# Fitting a minibinder to a MoaD/ThiS family protein

This site on a MoaD/ThiS family protein from Nitrososphaerota mixes aliphatic side chains on strands with loops rich in glycine, alanine and serine. The chemical problem for a 93-residue helical binder is to cover the greasy parts without stranding polar groups away from water. All structures and effects described here come from computation, not experiment.

Target sequence: MMAVHEDSMIKVSVDYVALIADLMSKHREIIELPRGSSVKDLINKLVARSNGLKDILQEIGVIVIVNGLSSKSNKVLNDGDKVVLLPPASGG

Starting binder: NILALLKKLKDLIEEAAKENPPSSAVEDMPILVDVMKETYENMEAGEDPEENKKLLIEIVKVFMEQVRKYVSGDIKDKMIEALKKLIKAIESQ

A model of the two together, with the target as the first chain:
């Protein structure tokens, strides 16, 4: 931990939409991550804070949008990235 | 025109917010419009156009579900109509 430099951290904004906002009890937050962190690293950090999010991710999944683009779990995040989390549309 | 429909949706969201009960779902709707606009602009720029087309349609479907669930009255019908037109416009890309 103490080896982290100020330029070794990034900040991303995360918007929580629909039932995800309810699970997180908030609409938006700023998340700090080590430089080089991926979408997977972000999701793991958020899941550690919310068992509800963990369950939804396993049961139906979560759509992760970075700067208006679909993202894979291995996408590397950059400082200032805008992340939006929303549930998939119901298939009925 | 996709951008015109997104602007119309933004106006309809403002009208829906005036209809009294604030809800987290209605408060999040401007975020959905903003991300749809950003995704559309990325698609137009040639960034993974088929993937972004699918993503854009998915976001519209999520938005439509939120409208059906949390918006009532005449404004609900106007929003659903605009969202259906938006899907048609995206599919014709």
């Amino acid at each position: 931990m103490m080896a982290v430099h100020e330029d070794s951290m990034i900040k991303v904004s995360v918007d929580y939409v629909a039932l995800i906002a309810d699970l997180m009890s908030k609409h938006r937050e700023i998340i700090e991550l080590p430089r080089g962190s991926s979408v997977k690293d972000l999701i793991n950090k958020l899941v550690a804070r919310s068992n509800g999010l963990k369950d939804i991710l396993q049961e139906i999944g979560v759509i992760v949008i970075v700067n208006g683009l679909s993202s894979k779990s291995n996408k590397v995040l950059n400082d200032g990235d805008k992340v939006v989390l929303l549930p998939p549309a119901s298939g009925g | 025109n996709i951008l015109a429909l997104l602007k119309k949706l933004k106006d309809l969201i403002e009208e829906a917010a005036k209809e009294n009960p604030p809800s987290s779902a209605v408060e999040d709707m401007p975020i959905l419009v903003d991300v749809m606009k950003e995704t559309y602009e990325n698609m137009e720029a040639g960034e993974d156009p088929e993937e972004n087309k699918k993503l854009l349609i998915e976001i519209v479907k999520v938005f439509m579900e939120q409208v059906r669930k949390y918006v009532s009255g005449d404004i609900k019908d106007k929003m659903i109509e605009a969202l259906k037109k938006l899907i048609k416009a995206i599919e014709s890309q």

Each step makes substitutions in the template, the best design so far. Residues belong to the binder unless labelled as the target's.

## Step 1: N42D/E51F

N42 hydrogen-bonds to the target backbone at N67 and G68, while E51 grazes target S70. Here N42D/E51F sharply lowers predicted binding. F51 rests against target S70, but D42 loses both bonds. Aspartate lacks asparagine's donor NH2, which probably explains the drop.

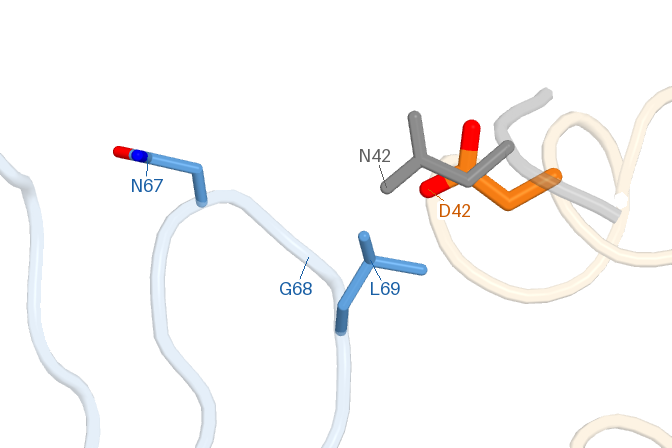
N42D beside target N67, G68 and L69, with the old side chain gray, the new one orange and target residues blue. These views use one predicted model apiece and draw its polar contacts as dashes; the text counts only contacts that most of the models share.

## Step 2: D28A/D34E

D28 hydrogen-bonds to target H27, and D34 has no stable partner. One would expect D28A/D34E to bind about as tightly as the template, which is retained. A28 gives up the bond and E34 only brushes target K82, so that bond seems dispensable here.

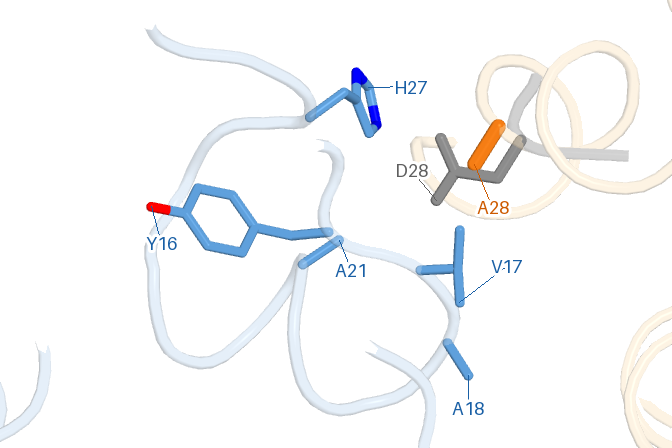
D28A near target Y16 and H27.

## Step 3: E51D/L55V/K61R

L55 lies across target I65, L69 and S70, K61 meets target A89, and E51 skims target S70. E51D/L55V/K61R is likely a setback. V55 no longer reaches target L69, R61 hardly meets target A89, and D51 stays marginal. Thinner nonpolar packing is a plausible cause.

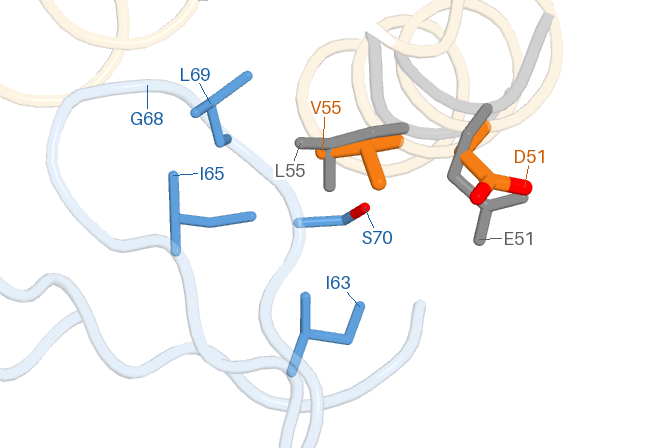
L55V and E51D facing target I65, L69 and S70.

## Step 4: S24Y/L55M

S24 lightly contacts target D22 and H27, and L55 covers target I65, L69 and S70. The binding outlook for S24Y/L55M is likely negative. Y24 settles against target A21, D22 and H27, and M55 keeps leucine's partners, so the contacts do not explain the decline.

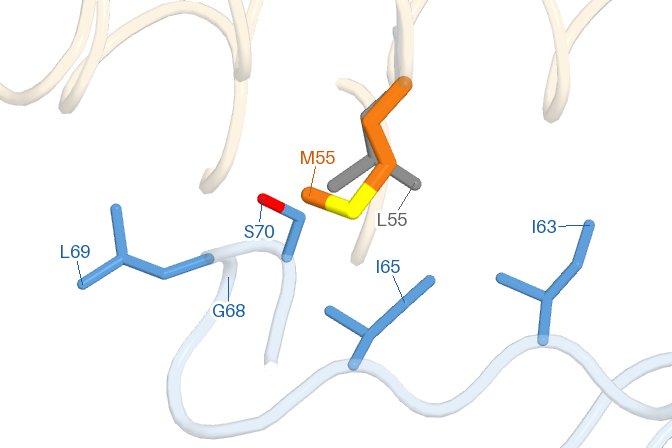
L55M against target I65, L69 and S70.

## Step 5: N52T/E65R

N52 skims the target's G68 to S70 loop. E65 leans on target A89 and S90, bonding to the latter's backbone. With N52T/E65R in place, the target is predicted to be engaged better, and this becomes the template.

R65 bonds to the backbone of target A89 and reaches target G92, while T52 stays peripheral. D28 also gains contact with target V17 and a backbone bond to target A18, so the benefit may be partly indirect.

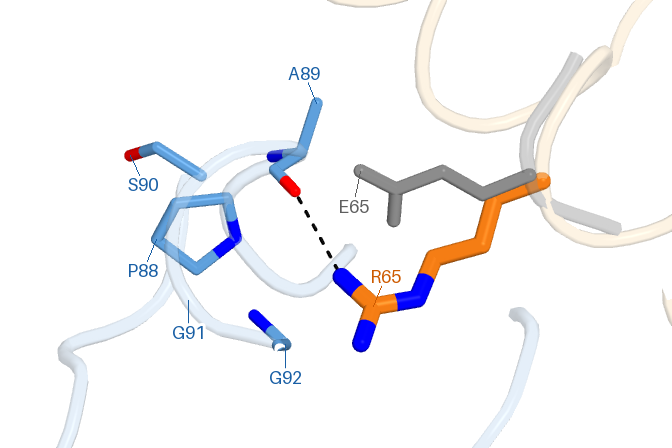
E65R along target A89, S90 and G92.

## Step 6: N42D/R65Q

Both original residues bond to target backbone, N42 at N67 and G68, and R65 at A89. Introducing N42D/R65Q is expected to lower binding greatly. D42 and Q65 still touch the target, but all those bonds disappear. This again suggests that the N42 amide matters, although N42D is not tested alone.

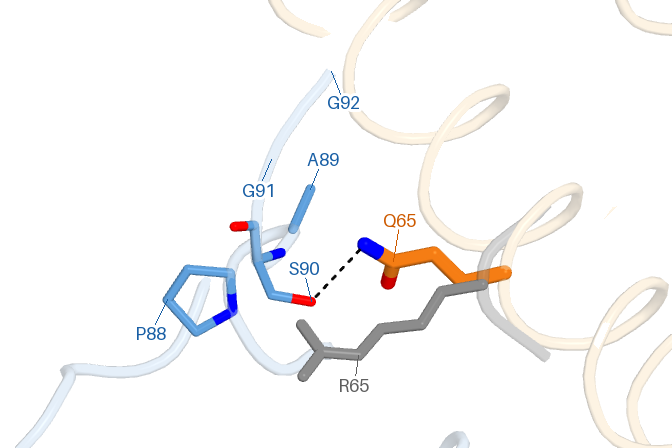
R65Q beside target A89 and G92.

## Step 7: E38Y/L55E/V62I

E38 rests on target N67 and G68, L55 on the patch around target I65, and V62 on target L86 and A89. Here E38Y/L55E/V62I lowers predicted binding severely. The complex cannot be modelled reliably, so the new contacts are unknown. Placing a charged glutamate against a hydrophobic patch is one suspect.

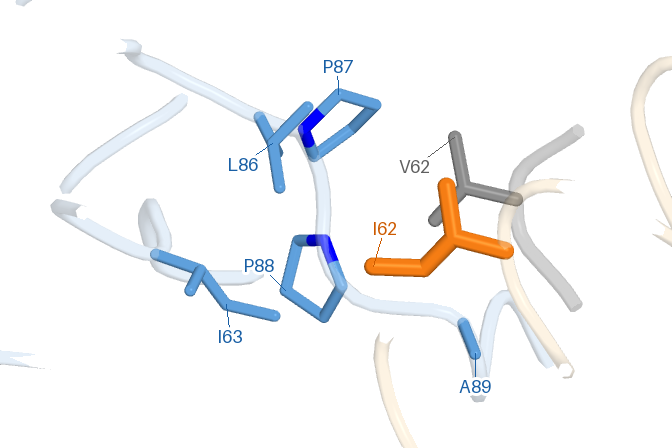
V62I with target L86 and A89.

## Step 8: T39Q/E51T

T39 hydrogen-bonds to the backbone of target G68, and in this template E51 bonds to target S70. One would expect T39Q/E51T to bind far more weakly. Q39 keeps its bond, but T51 loses contact, V35 leaves target I65, and N42 loses its bond to target N67. The longer glutamine may be pushing its helix away.

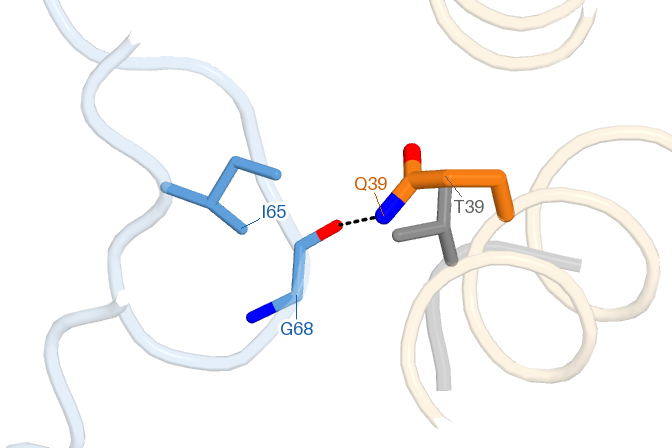
T39Q near target I65 and G68.

## Step 9: D28N/K37N

D28 touches target V17 and bonds to target H27 and the target A18 backbone, while K37 makes no lasting contact. D28N/K37N is likely an improvement, and both substitutions carry forward.

N28 keeps those bonds and adds one to the backbone of target Y16, whereas N37 stays off the interface. The probable advantage is that an amide can donate to a backbone carbonyl, which a carboxylate cannot.

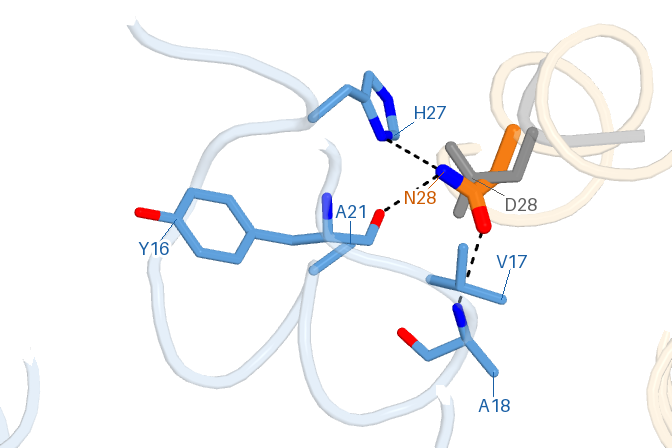
D28N among target Y16, A18 and H27.

## Step 10: N28M/E38A

N28 bonds to target Y16, A18 and H27, and E38 lies against target N67 and G68. The binding outlook for N28M/E38A is likely very negative. M28 occupies roughly the same spot without hydrogen bonds, and A38 scarcely reaches target G68. Covering polar groups without satisfying them may be costly.

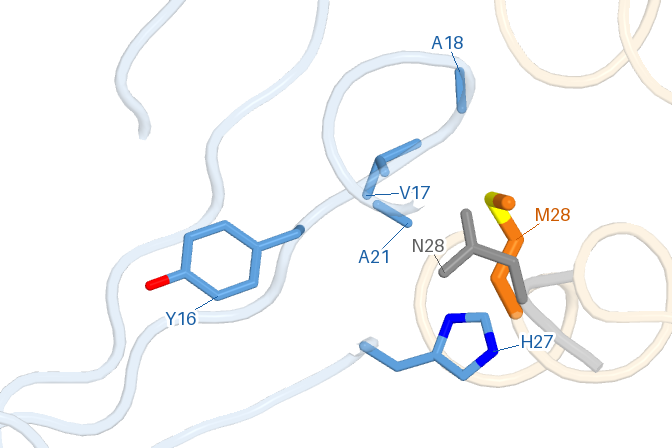
N28M beside target V17, A18 and H27.

## Step 11: P30T/D34S/R65D

P30 and D34 have no regular partners, while R65 bonds to the backbone of target A89. With P30T/D34S/R65D in place, modelled engagement is better, giving a new template.

D65 bonds to both the backbone and side chain of target S90, a natural pairing for a carboxylate. T30 and S34 make no steady contact, but removing proline may relax their helix: S24 now bonds to target H27 and I31 meets target V17, although N28 loses its bond to target Y16.

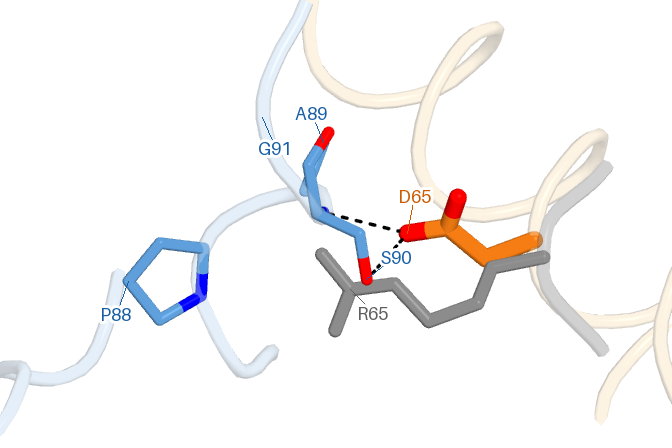
R65D next to target A89 and S90.

## Step 12: E27K/E47V/V62G

E27 contacts target H27, E47 grazes target L69, and V62 sits on target A89. Introducing E27K/E47V/V62G should leave predicted binding intact, and the template stays. K27 keeps its partner while G62 nearly loses its own. Closer packing of V47 on target L69 and a salt bridge from E38 to target K82 may compensate.

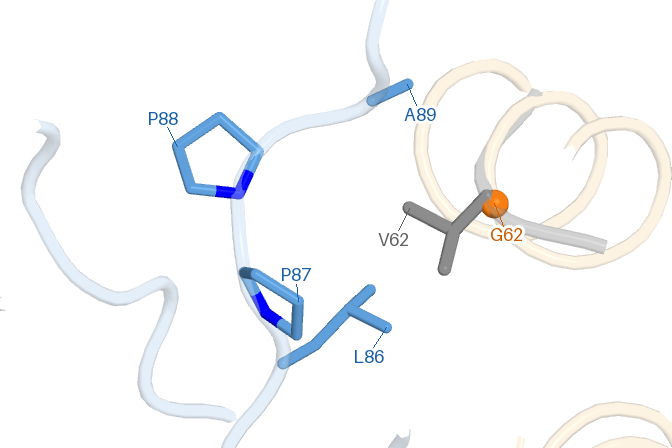
V62G opposite target L86 and A89.

## Step 13: M43H/I59L

M43 lies off the interface, and I59 touches target I65. Here M43H/I59L keeps predicted binding steady and is not adopted. H43 finds no partner, while L59 reaches target I65 and L86. That extra packing may be offset by N42 losing its bond to target G68.

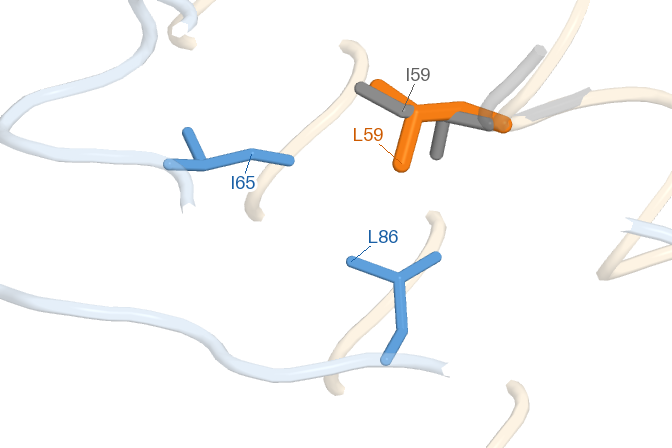
I59L with target I65 and L86.

## Step 14: V35I/E58D/D65G

V35 covers target I65 and V84, E58 touches target I63 and bonds to the target A89 backbone, and D65 holds target S90. One would expect V35I/E58D/D65G to bind more weakly. I35 keeps valine's contacts, but the shorter D58 and G65 lose their bonds, probably loosening the hold on the target's tail.

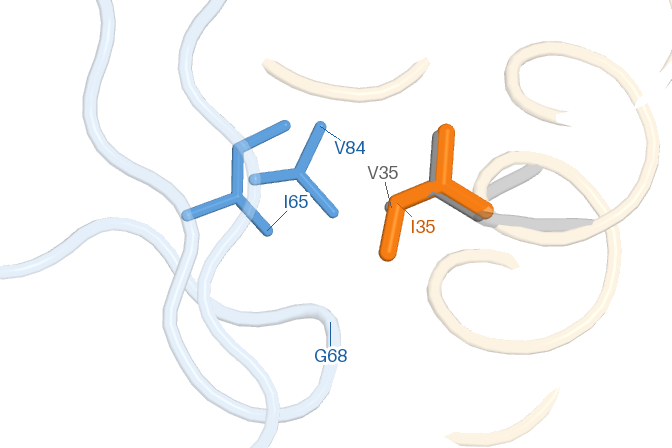
V35I against target I65 and V84.

## Step 15: N28K/E38K/E58I

N28 bonds to target A18 and H27, E38 flanks target N67 and G68, and E58 bonds to target A89. N28K/E38K/E58I is likely a major setback. K28 forms a salt bridge with target D22, K38 keeps its packing, and I58 rests on target I63. The new bridge apparently cannot repay the hydrogen bonds lost at positions 28 and 58.

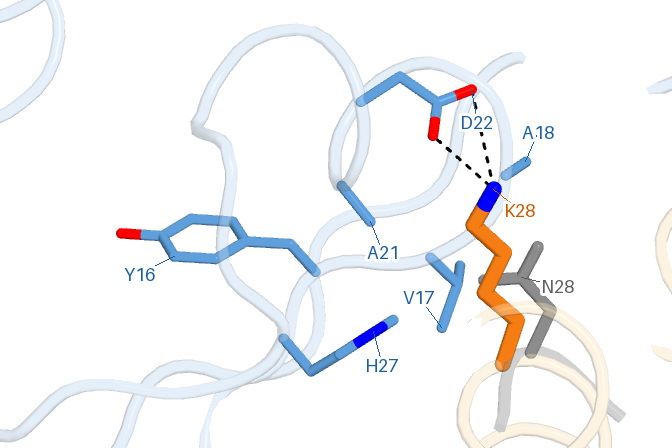
N28K near target A18, D22 and H27.

## Step 16: E27H/L55A/K61N

E27 meets target H27, L55 covers target I65 and L69, and K61 brushes target A89. The binding outlook for E27H/L55A/K61N is likely strongly negative. The histidine and asparagine keep similar contacts, but A55 touches only target S70. Lost hydrophobic cover probably contributes, along with the loss of the S24 and N28 bonds to target H27.

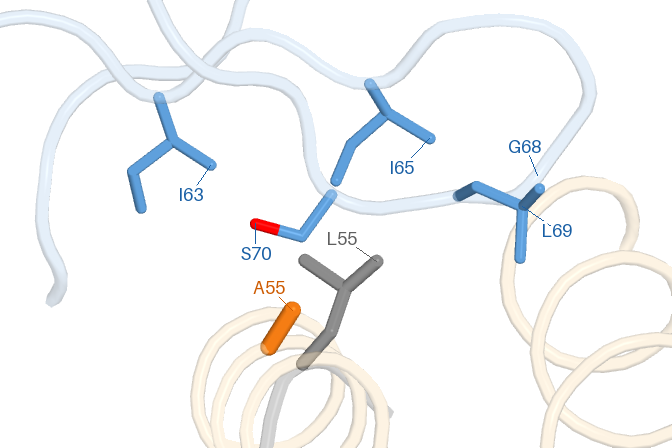
L55A facing target I65, L69 and S70.

## Step 17: E27W/E38K/E47D

E27 rests on target H27, E38 on target N67 and G68, and E47 just reaches target L69. With E27W/E38K/E47D in place, predicted engagement is worse than the template's. W27 and K38 keep their partners, and D47 loses contact. S24 and N28 stop bonding to target H27, perhaps because a ring at binder position 27 disturbs them, as it may in step 16.

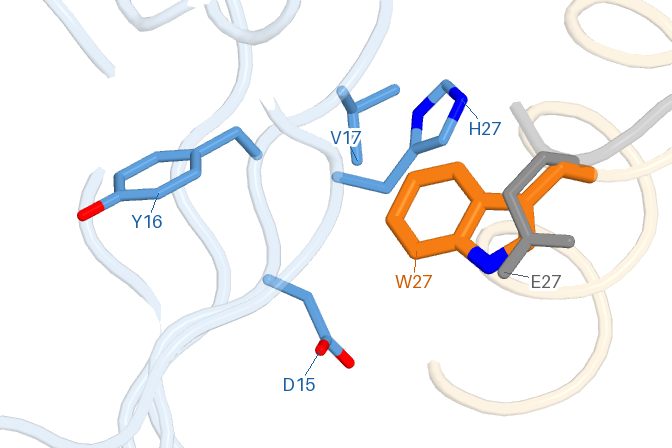
E27W beside target V17 and H27.

## Step 18: I31Y/E51Y

I31 nestles against target D15, V17 and H27, and E51 against target S70. Introducing I31Y/E51Y is predicted to lower binding substantially. Y31 gains a bond to target D15, but Y51 only skims target S70, and S24, E27 and N28 each lose a contact. The bulkier ring at 31 may displace its neighbours.

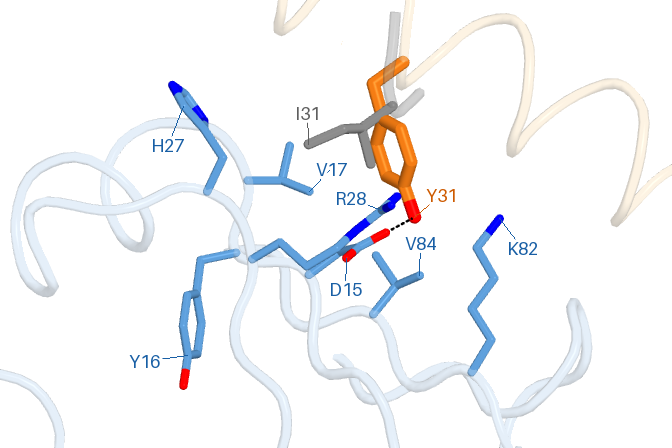
I31Y among target D15, V17 and V84.

## Step 19: V35A/E38D/V60A

V35 contacts target I65 and V84, E38 contacts target N67 and G68, and V60 has no steady target partner. Here V35A/E38D/V60A leaves computed binding about level, so the template stands. A35 loses its packing and A60 stays uninvolved, while a salt bridge from D38 to target K82 may make up the difference.

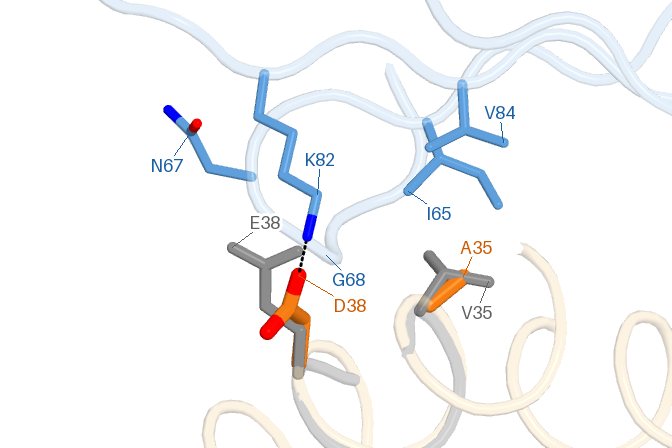
E38D and V35A near target I65, K82 and V84.

## What this target wants

The best design comes from step 11 and carries D28N/P30T/D34S/K37N/N52T/E65D. It is predicted to bind far better than the start, with a confidently modelled interface.

Final binder: NILALLKKLKDLIEEAAKENPPSSAVENMTILVSVMNETYENMEAGEDPEETKKLLIEIVKVFMDQVRKYVSGDIKDKMIEALKKLIKAIESQ

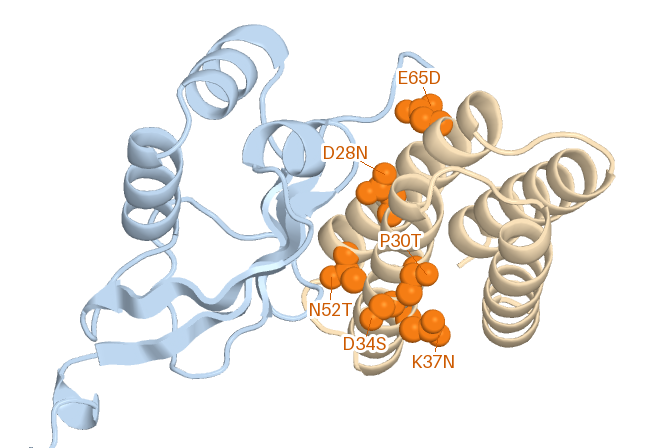
The final complex, with the target pale blue, the binder pale orange and side chains that differ from the start as orange spheres.

Substitutions always come in groups here, so preferences at single positions are inferences. The predictions favor an aliphatic centre, with I31 and L32 over target V17, and L55 and I59 over target I65. Every variant replacing L55 fares worse, whereas positions 35 and 62 can shrink when other contacts appear.

Around that centre, they favor polar side chains that hydrogen-bond to the target's loop backbone: N28 to target A18, T39 and N42 to the target's N67 and G68 loop, E58 to target A89, and D65 to target S90. They disfavor variants with aspartate at 42, glutamine at 39, methionine or lysine at 28, or rings at 27 or 31. In these models, a new contact seldom pays when it costs several existing ones.